# Residue changes in a nanobody against a hydrolase protein

Target, a hydrolase protein: MMVNNKNQGTNGGEAYKQKCNAYWESVRFQVELAYLTEGSYSAAARELNRKRVPTMHGANWHPQTVSDAISHYAELDKFNGDY

Starting nanobody, numbered sequentially: QVQLVESGGGLVQPGGSLRLSCAASGFSFGTYSRLGMGWFRQAPGQGLEAVAAIIGRRDYTYYADSVKGRFTISRDNSKNTLYLQMNSLRAEDTAVYYCAAQIFHPGSPFFGKRYWGQGTLVTVSS

Predicted structure:
Amino acid sequence: MMVNNKNQGTNGGEAYKQKCNAYWESVRFQVELAYLTEGSYSAAARELNRKRVPTMHGANWHPQTVSDAISHYAELDKFNGDY
Amino acid sequence: QVQLVESGGGLVQPGGSLRLSCAASGFSFGTYSRLGMGWFRQAPGQGLEAVAAIIGRRDYTYYADSVKGRFTISRDNSKNTLYLQMNSLRAEDTAVYYCAAQIFHPGSPFFGKRYWGQGTLVTVSS
């Protein structure tokens, strides 16, 4: 069980968000590569499953999961001043 | 209007080298932190094969196993140009080579599409 040592009131929520972001960044290159090389979310999902790129919860990649990842990366870049 | 224009193809002997260029217009490489670009090829009677790709400002690269150690992808943002240096060419590298670009930002007018050049022919033959 995680011990809250931070000054933040929602440490459990922030820790979970940081874990999710770290996961998505760890697979970012493979996701973007699959989308570029395969040309669609469906084909990219099949390629990611073929390569056994891990999902956050152990399920297979689906077109929506690839789409969500691409959108997430775009929002991260926008927040960081990259477009 | 986005355009990608390949050049540098031609006839070369086995073991030779060629450098392909892909000049882009209608967008700037430096505008997007997550610009993906790649080279694809299609030999007669074969499907399209991804050869090499470069993604993001840090230029993370990918190479097909068939070209690793022989081909190098690079880009020059100041010239808005993608390159493929092809060394130690083999007969099986004979194909039309295509440049492609994809921008991974939902807010970009270019998002959701992969843009293609017209292709440049590489023939590796004695």

All structures and binding effects here were computed rather than measured, and may be mistaken.

## Round 1: p.Gln102Leu and p.Pro106Ile

The predicted consequence of p.Gln102Leu and p.Pro106Ile for complex formation was a gain. In the binder's CDR3, Leu102 gave up a hydrogen bond to the backbone of target Leu36 but stayed against Tyr35 and Leu36, plausibly suiting these hydrophobic neighbours. Ile106, like the proline, lay on target Ser71 and Ala74. Both changes were kept.

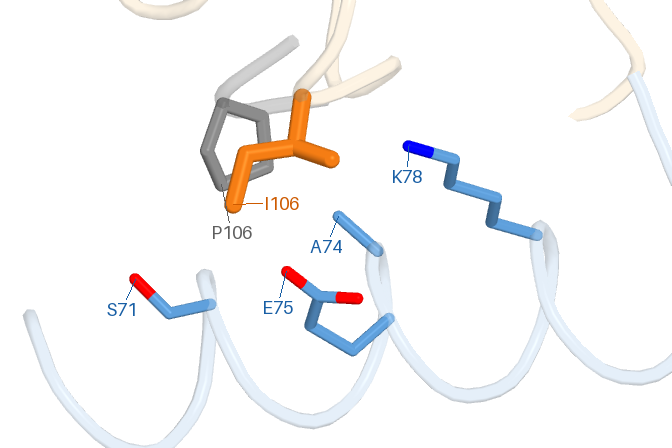
The p.Pro106Ile change, old side chain gray and new orange, with target Ser71, Ala74, Glu75 and Lys78 in blue. Dashes in these pictures mark polar contacts in a single prediction; only those that persist from model to model count as bonds in the text.

## Round 2: p.Met37Val, p.His105Phe and p.Gly112Val

Versus the running best, p.Met37Val with p.His105Phe and p.Gly112Val was predicted to bind far worse. Binder position 37 remained peripheral, while Phe105 lost the histidine's contact with target Tyr83. Val112 leaned on target Tyr35 without the glycine's backbone hydrogen bond, perhaps a poor exchange.

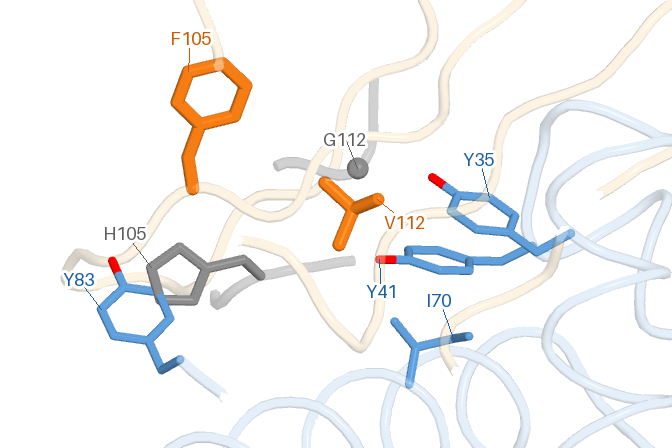
The p.Gly112Val and p.His105Phe changes with target Tyr35, Tyr41, Ile70 and Tyr83.

## Round 3: p.Gly36Phe, p.Phe111Leu and p.Arg114His

The p.Gly36Phe, p.Phe111Leu and p.Arg114His variant was a far worse predicted binder than the running best. It could not be placed reliably, so its contacts were unknown. Previously, binder Gly36 had grazed target Leu36, Phe111 had rested on Ile70, and Arg114 had hydrogen-bonded to the backbone of Leu36 and Thr37.

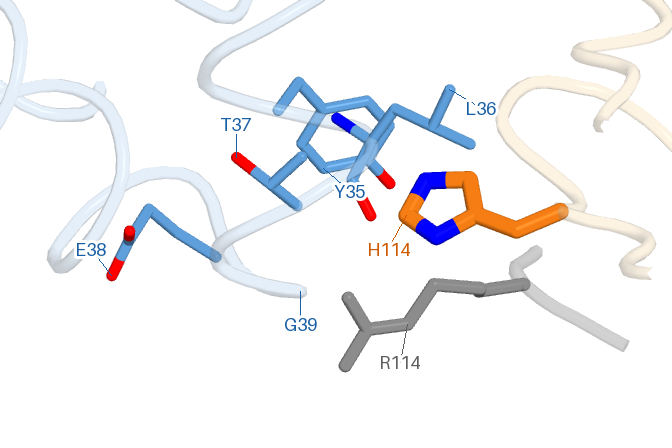
The p.Arg114His change with target Tyr35 through Gly39.

## Round 4: p.Gly36Ala and p.Phe111Tyr

With p.Gly36Ala and p.Phe111Tyr, the nanobody was expected to bind far worse. Its Ala36 made fuller contact with target Leu36, but Tyr111 lost the phenylalanine's hold on target Ile70. The added hydroxyl may have suited that nonpolar spot poorly, though this round did not separate the changes.

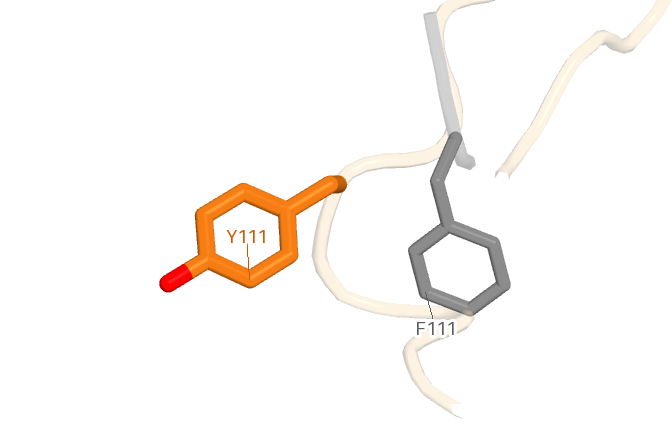
The p.Phe111Tyr change, with the old binder overlaid on the new pose and no target residue near enough to draw.

## Round 5: p.Arg57Phe, p.Tyr60Arg and p.Arg114Leu

For p.Arg57Phe, p.Tyr60Arg and p.Arg114Leu, the computed effect on binding was a large loss. No dependable complex emerged to explain it. Binder Arg57 had only brushed target Tyr83, but the changes also removed Tyr60's ring from target Phe29 and the Arg114 side chain, whose hydrogen bonds leucine cannot supply.

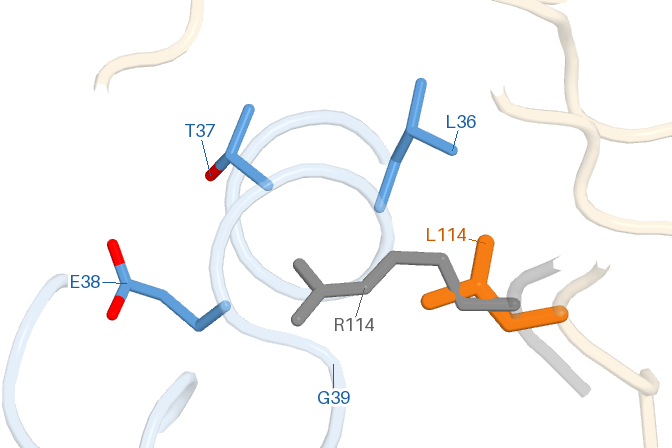
The p.Arg114Leu change with target Leu36 through Gly39.

## Round 6: p.Arg34Gly, p.Phe104Leu and p.His105Asp

Against the running best, p.Arg34Gly with p.Phe104Leu and p.His105Asp was predicted to bind better. Removing binder Arg34 cost a salt bridge to target Glu32 but took a positive charge away from target Arg28, possibly relieving repulsion. Leu104 retained target Glu32 and Ile70 and added Tyr35, while Asp105 gained a hydrogen bond to target Tyr83. All three were carried forward, their individual shares unknown.

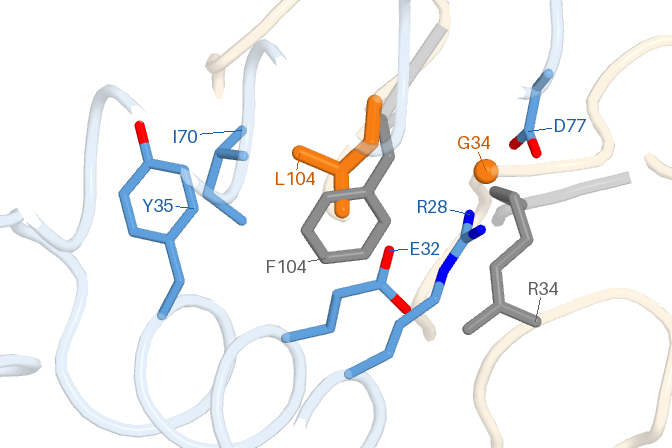
The p.Phe104Leu and p.Arg34Gly changes with target Arg28, Glu32, Tyr35, Ile70 and Asp77.

## Round 7: p.Tyr62Trp and p.Leu102Trp

The p.Tyr62Trp and p.Leu102Trp variant was modelled as a much poorer binder than the running best. Binder Tyr62 had sat against target Leu33, and Leu102 against Tyr35 and Leu36. Tryptophan may have been too bulky at either site, but there was no trustworthy pose to show it.

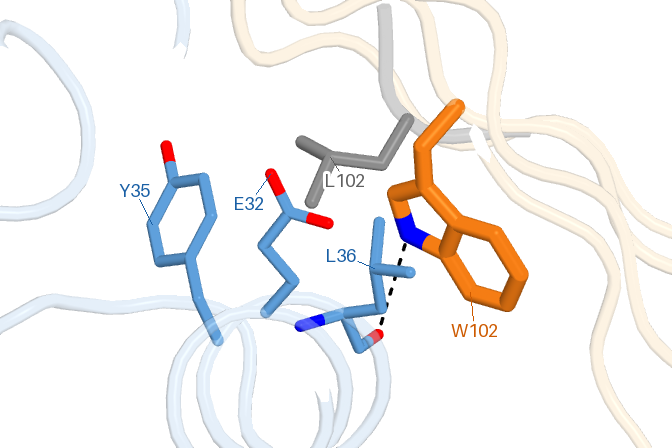
The p.Leu102Trp change with target Glu32, Tyr35 and Leu36.

## Round 8: p.Ala53Trp, p.Arg58Lys and p.Thr61Val

Once p.Ala53Trp, p.Arg58Lys and p.Thr61Val were made, predicted binding was far worse. All three CDR2 positions had been marginal, and only Trp53 became engaged, meeting target Phe29, Leu33 and Leu36 and hydrogen-bonding to Glu32. The nanobody shifted, however, and its Ile55 left target Glu32 and Leu33 while its Ala50 left Thr37. The large ring may have displaced existing packing.

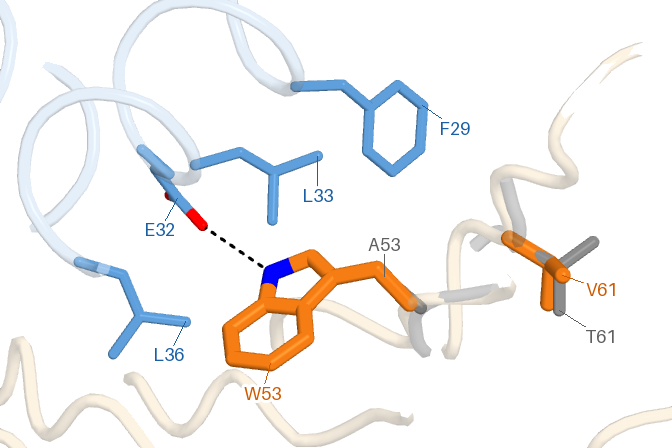
The p.Ala53Trp and p.Thr61Val changes, old binder overlaid on the new pose, with target Phe29, Glu32, Leu33 and Leu36.

## Round 9: p.Ser33Arg, p.Gly36Ile and p.Asp105Trp

The modelled consequence of p.Ser33Arg, p.Gly36Ile and p.Asp105Trp was a large loss of binding. Binder Arg33 replaced a hydrogen bond to target Asp77 with salt bridges to Asp77 and Asp82, but brought positive charge near Arg28. Ile36 reached target Glu32 and Leu36, Trp105 lost target Tyr83, and binder Phe111 came off Ile70. Repulsion or crowding could have outweighed the new bridges.

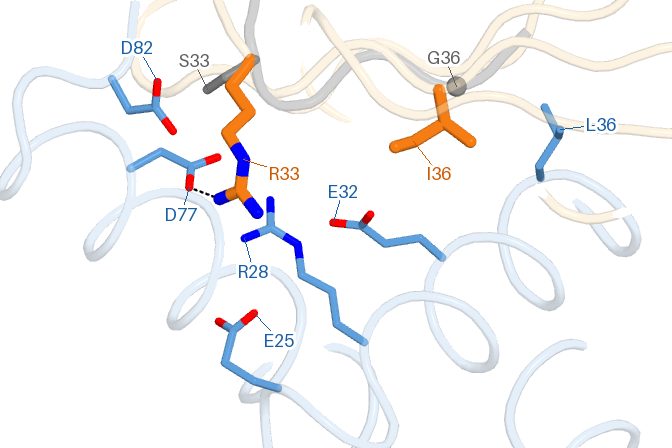
The p.Ser33Arg and p.Gly36Ile changes with target Arg28, Glu32, Leu36, Asp77 and Asp82.

## Round 10: p.Gly38Trp and p.Arg114Thr

Versus the running best, p.Gly38Trp with p.Arg114Thr was predicted to bind worse. Where glycine had hardly reached the target, Trp38 covered its Phe29, Glu32, Leu33 and Leu36, and the pose moved. Binder Thr114 still touched target Leu36 but seemed too short for the arginine's hydrogen bonds.

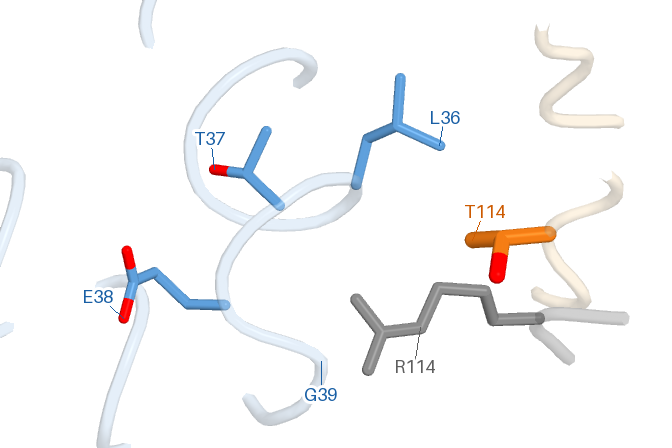
The p.Arg114Thr change with target Leu36 through Gly39.

## Round 11: p.Tyr32Gln and p.Gly36Ala

The p.Tyr32Gln and p.Gly36Ala variant was a better predicted binder than the running best, and replaced it. Neither residue at binder position 32 held a stable contact. Ala36 again settled on target Leu36, a plausible benefit, although binder Ile55 lost that residue and Asp105 lost its hydrogen bond to target Tyr83. This cast suspicion on p.Phe111Tyr in round 4, though the backgrounds differed.

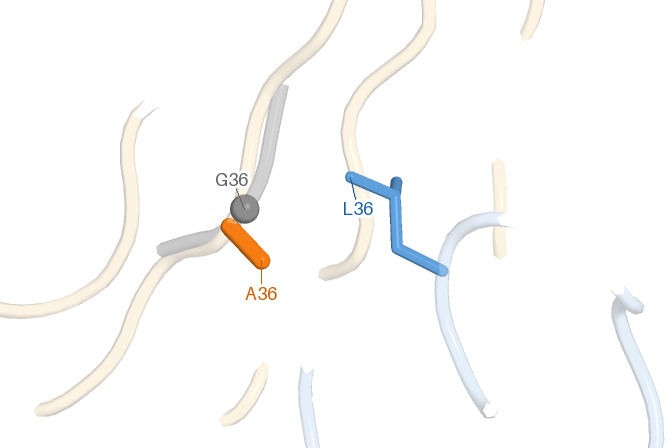
The p.Gly36Ala change with target Leu36.

## Round 12: p.Ile55Val, p.Ile106Val and p.Gly107Tyr

With p.Ile55Val, p.Ile106Val and p.Gly107Tyr, the nanobody was expected to bind worse. Its Val55 kept the isoleucine's partners. Ile106 had by now been lying on target Ala74, Glu75 and Lys78; Val106 met Ser71 instead, and Tyr107 took over that patch. Binder Gly112 lost its hydrogen bond to target Tyr35, suggesting a less well seated loop.

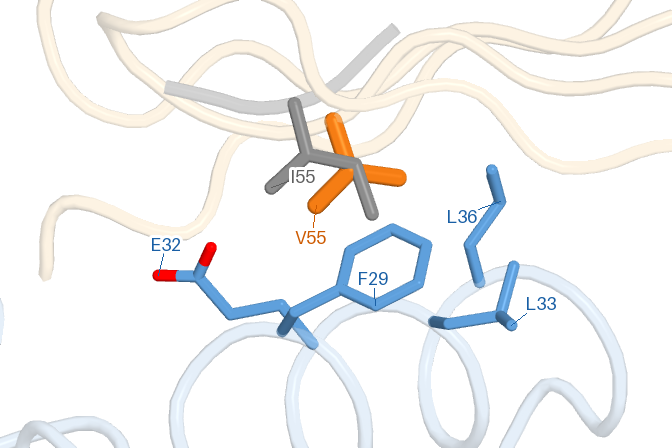
The p.Ile55Val change with target Phe29, Glu32, Leu33 and Leu36.

## Round 13: p.Leu102Arg, p.Leu104Phe and p.Ile106Pro

For p.Leu102Arg, p.Leu104Phe and p.Ile106Pro, the predicted effect on complex formation was a large loss. Binder Arg102 hydrogen-bonded to the backbone of target Tyr35 and Glu38 but surrendered Leu36. Phe104 added target Leu36 and Ile70 as binder Phe111 lost Ile70, and Pro106 withdrew to target Ser71. The new bonds apparently did not repay the disturbed packing.

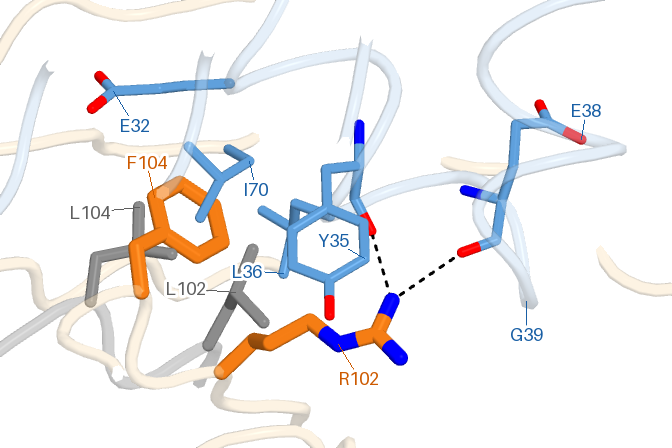
The p.Leu104Phe and p.Leu102Arg changes with target Glu32, Tyr35, Leu36, Glu38 and Ile70.

## Round 14: p.Tyr60Val and p.Leu104Phe

Compared with the running best, p.Tyr60Val with p.Leu104Phe was computed to bind far worse. Binder Val60 still met target Phe29, though valine offers less surface than a ring. Phe104 exchanged target Tyr35 for Ile70, while binder Ile106 lost Lys78 and Phe111 lost Ala74. Either change could have been responsible.

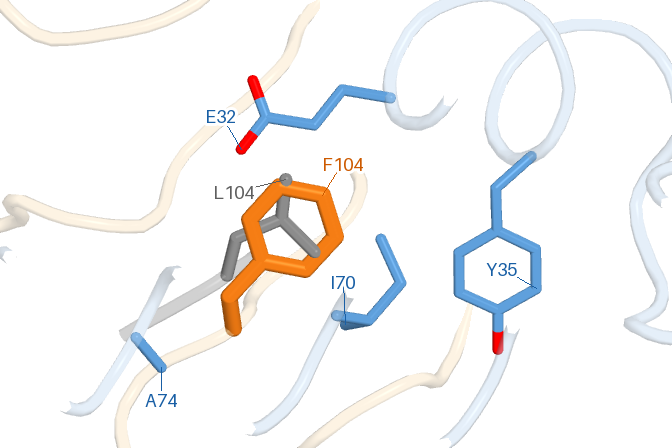
The p.Leu104Phe change with target Glu32, Tyr35, Ile70 and Ala74.

## Round 15: p.Leu102Arg and p.Ile106Arg

The p.Leu102Arg and p.Ile106Arg variant was a far weaker predicted binder than the running best. Its Arg102 again bonded to the target backbone, this time retaining Leu36. Arg106 left the isoleucine's patch to hydrogen-bond with target Tyr41, Ser67 and Ser71, and binder Phe111 lost Ile70 and Ala74. Lost packing and the cost of desolvating charges were plausible causes.

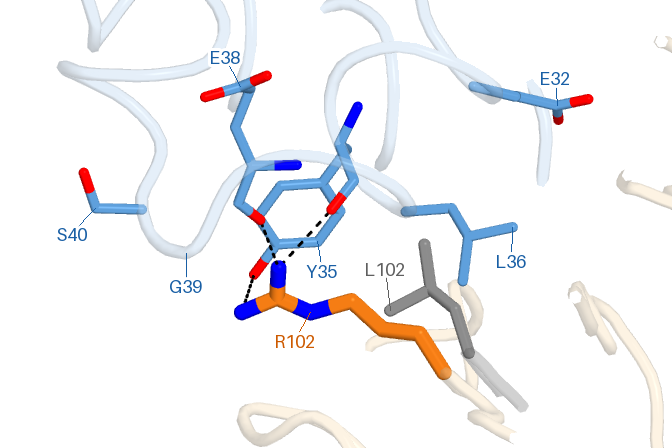
The p.Leu102Arg change with target Glu32, Tyr35, Leu36 and Glu38.

## Round 16: p.Thr61Gly and p.Gly112Leu

Once p.Thr61Gly and p.Gly112Leu were made, predicted binding was far worse. The nanobody's placement was too uncertain to read contacts. Its Thr61 had only skimmed target Phe29, whereas Gly112 had hydrogen-bonded to target Tyr35, in a loop geometry that may not tolerate a bulky side chain.

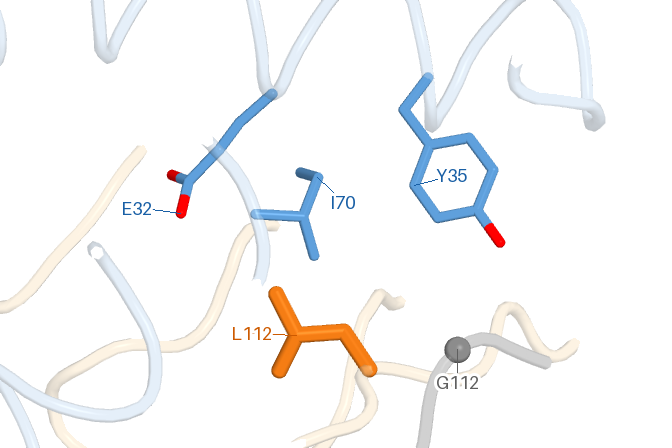
The p.Gly112Leu change with target Glu32, Tyr35 and Ile70.

## The final design and what the predictions favored

The best design came from round 11 and carried p.Tyr32Gln, p.Arg34Gly, p.Gly36Ala, p.Gln102Leu, p.Phe104Leu, p.His105Asp and p.Pro106Ile. It was predicted to bind far better than the start, with a confidently modelled interface.

Final sequence: QVQLVESGGGLVQPGGSLRLSCAASGFSFGTQSGLAMGWFRQAPGQGLEAVAAIIGRRDYTYYADSVKGRFTISRDNSKNTLYLQMNSLRAEDTAVYYCAALILDIGSPFFGKRYWGQGTLVTVSS

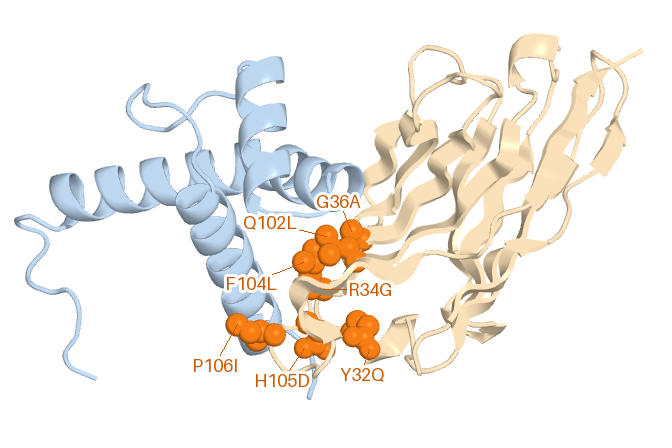
The whole final complex, target pale blue and binder pale orange, with side chains that differ from the start as orange spheres.

Because changes always came in groups, preferences at single positions remained inferences. On this largely helical site, the predictions favored medium-sized aliphatic side chains in CDR3: Leu102 on target Tyr35 and Leu36, Leu104 on Glu32 and Tyr35, and Ile106 on Ala74, Glu75 and Lys78. They also favored keeping the nonpolar ring of Phe111 on target Ile70 and Ala74, Gly112 for its backbone bond to Tyr35, and the long donor Arg114 for the backbone of Leu36 and Thr37.

Elsewhere, binder Ile55 and the aromatic Tyr60 and Tyr62 covered the patch around target Phe29 and Leu33, framework Phe40 and Ala50 met Thr37, and Ser33 touched Asp77. At binder position 36, a methyl group appeared sufficient for target Leu36.

The predictions disfavored designs with positive charge near target Arg28, arginine at binder positions 102 or 106, or large side chains at 36, 38, 53 or 112. Every design that introduced tryptophan fared worse, and extra hydrogen bonds or salt bridges did not rescue those that disrupted the packing of Phe111.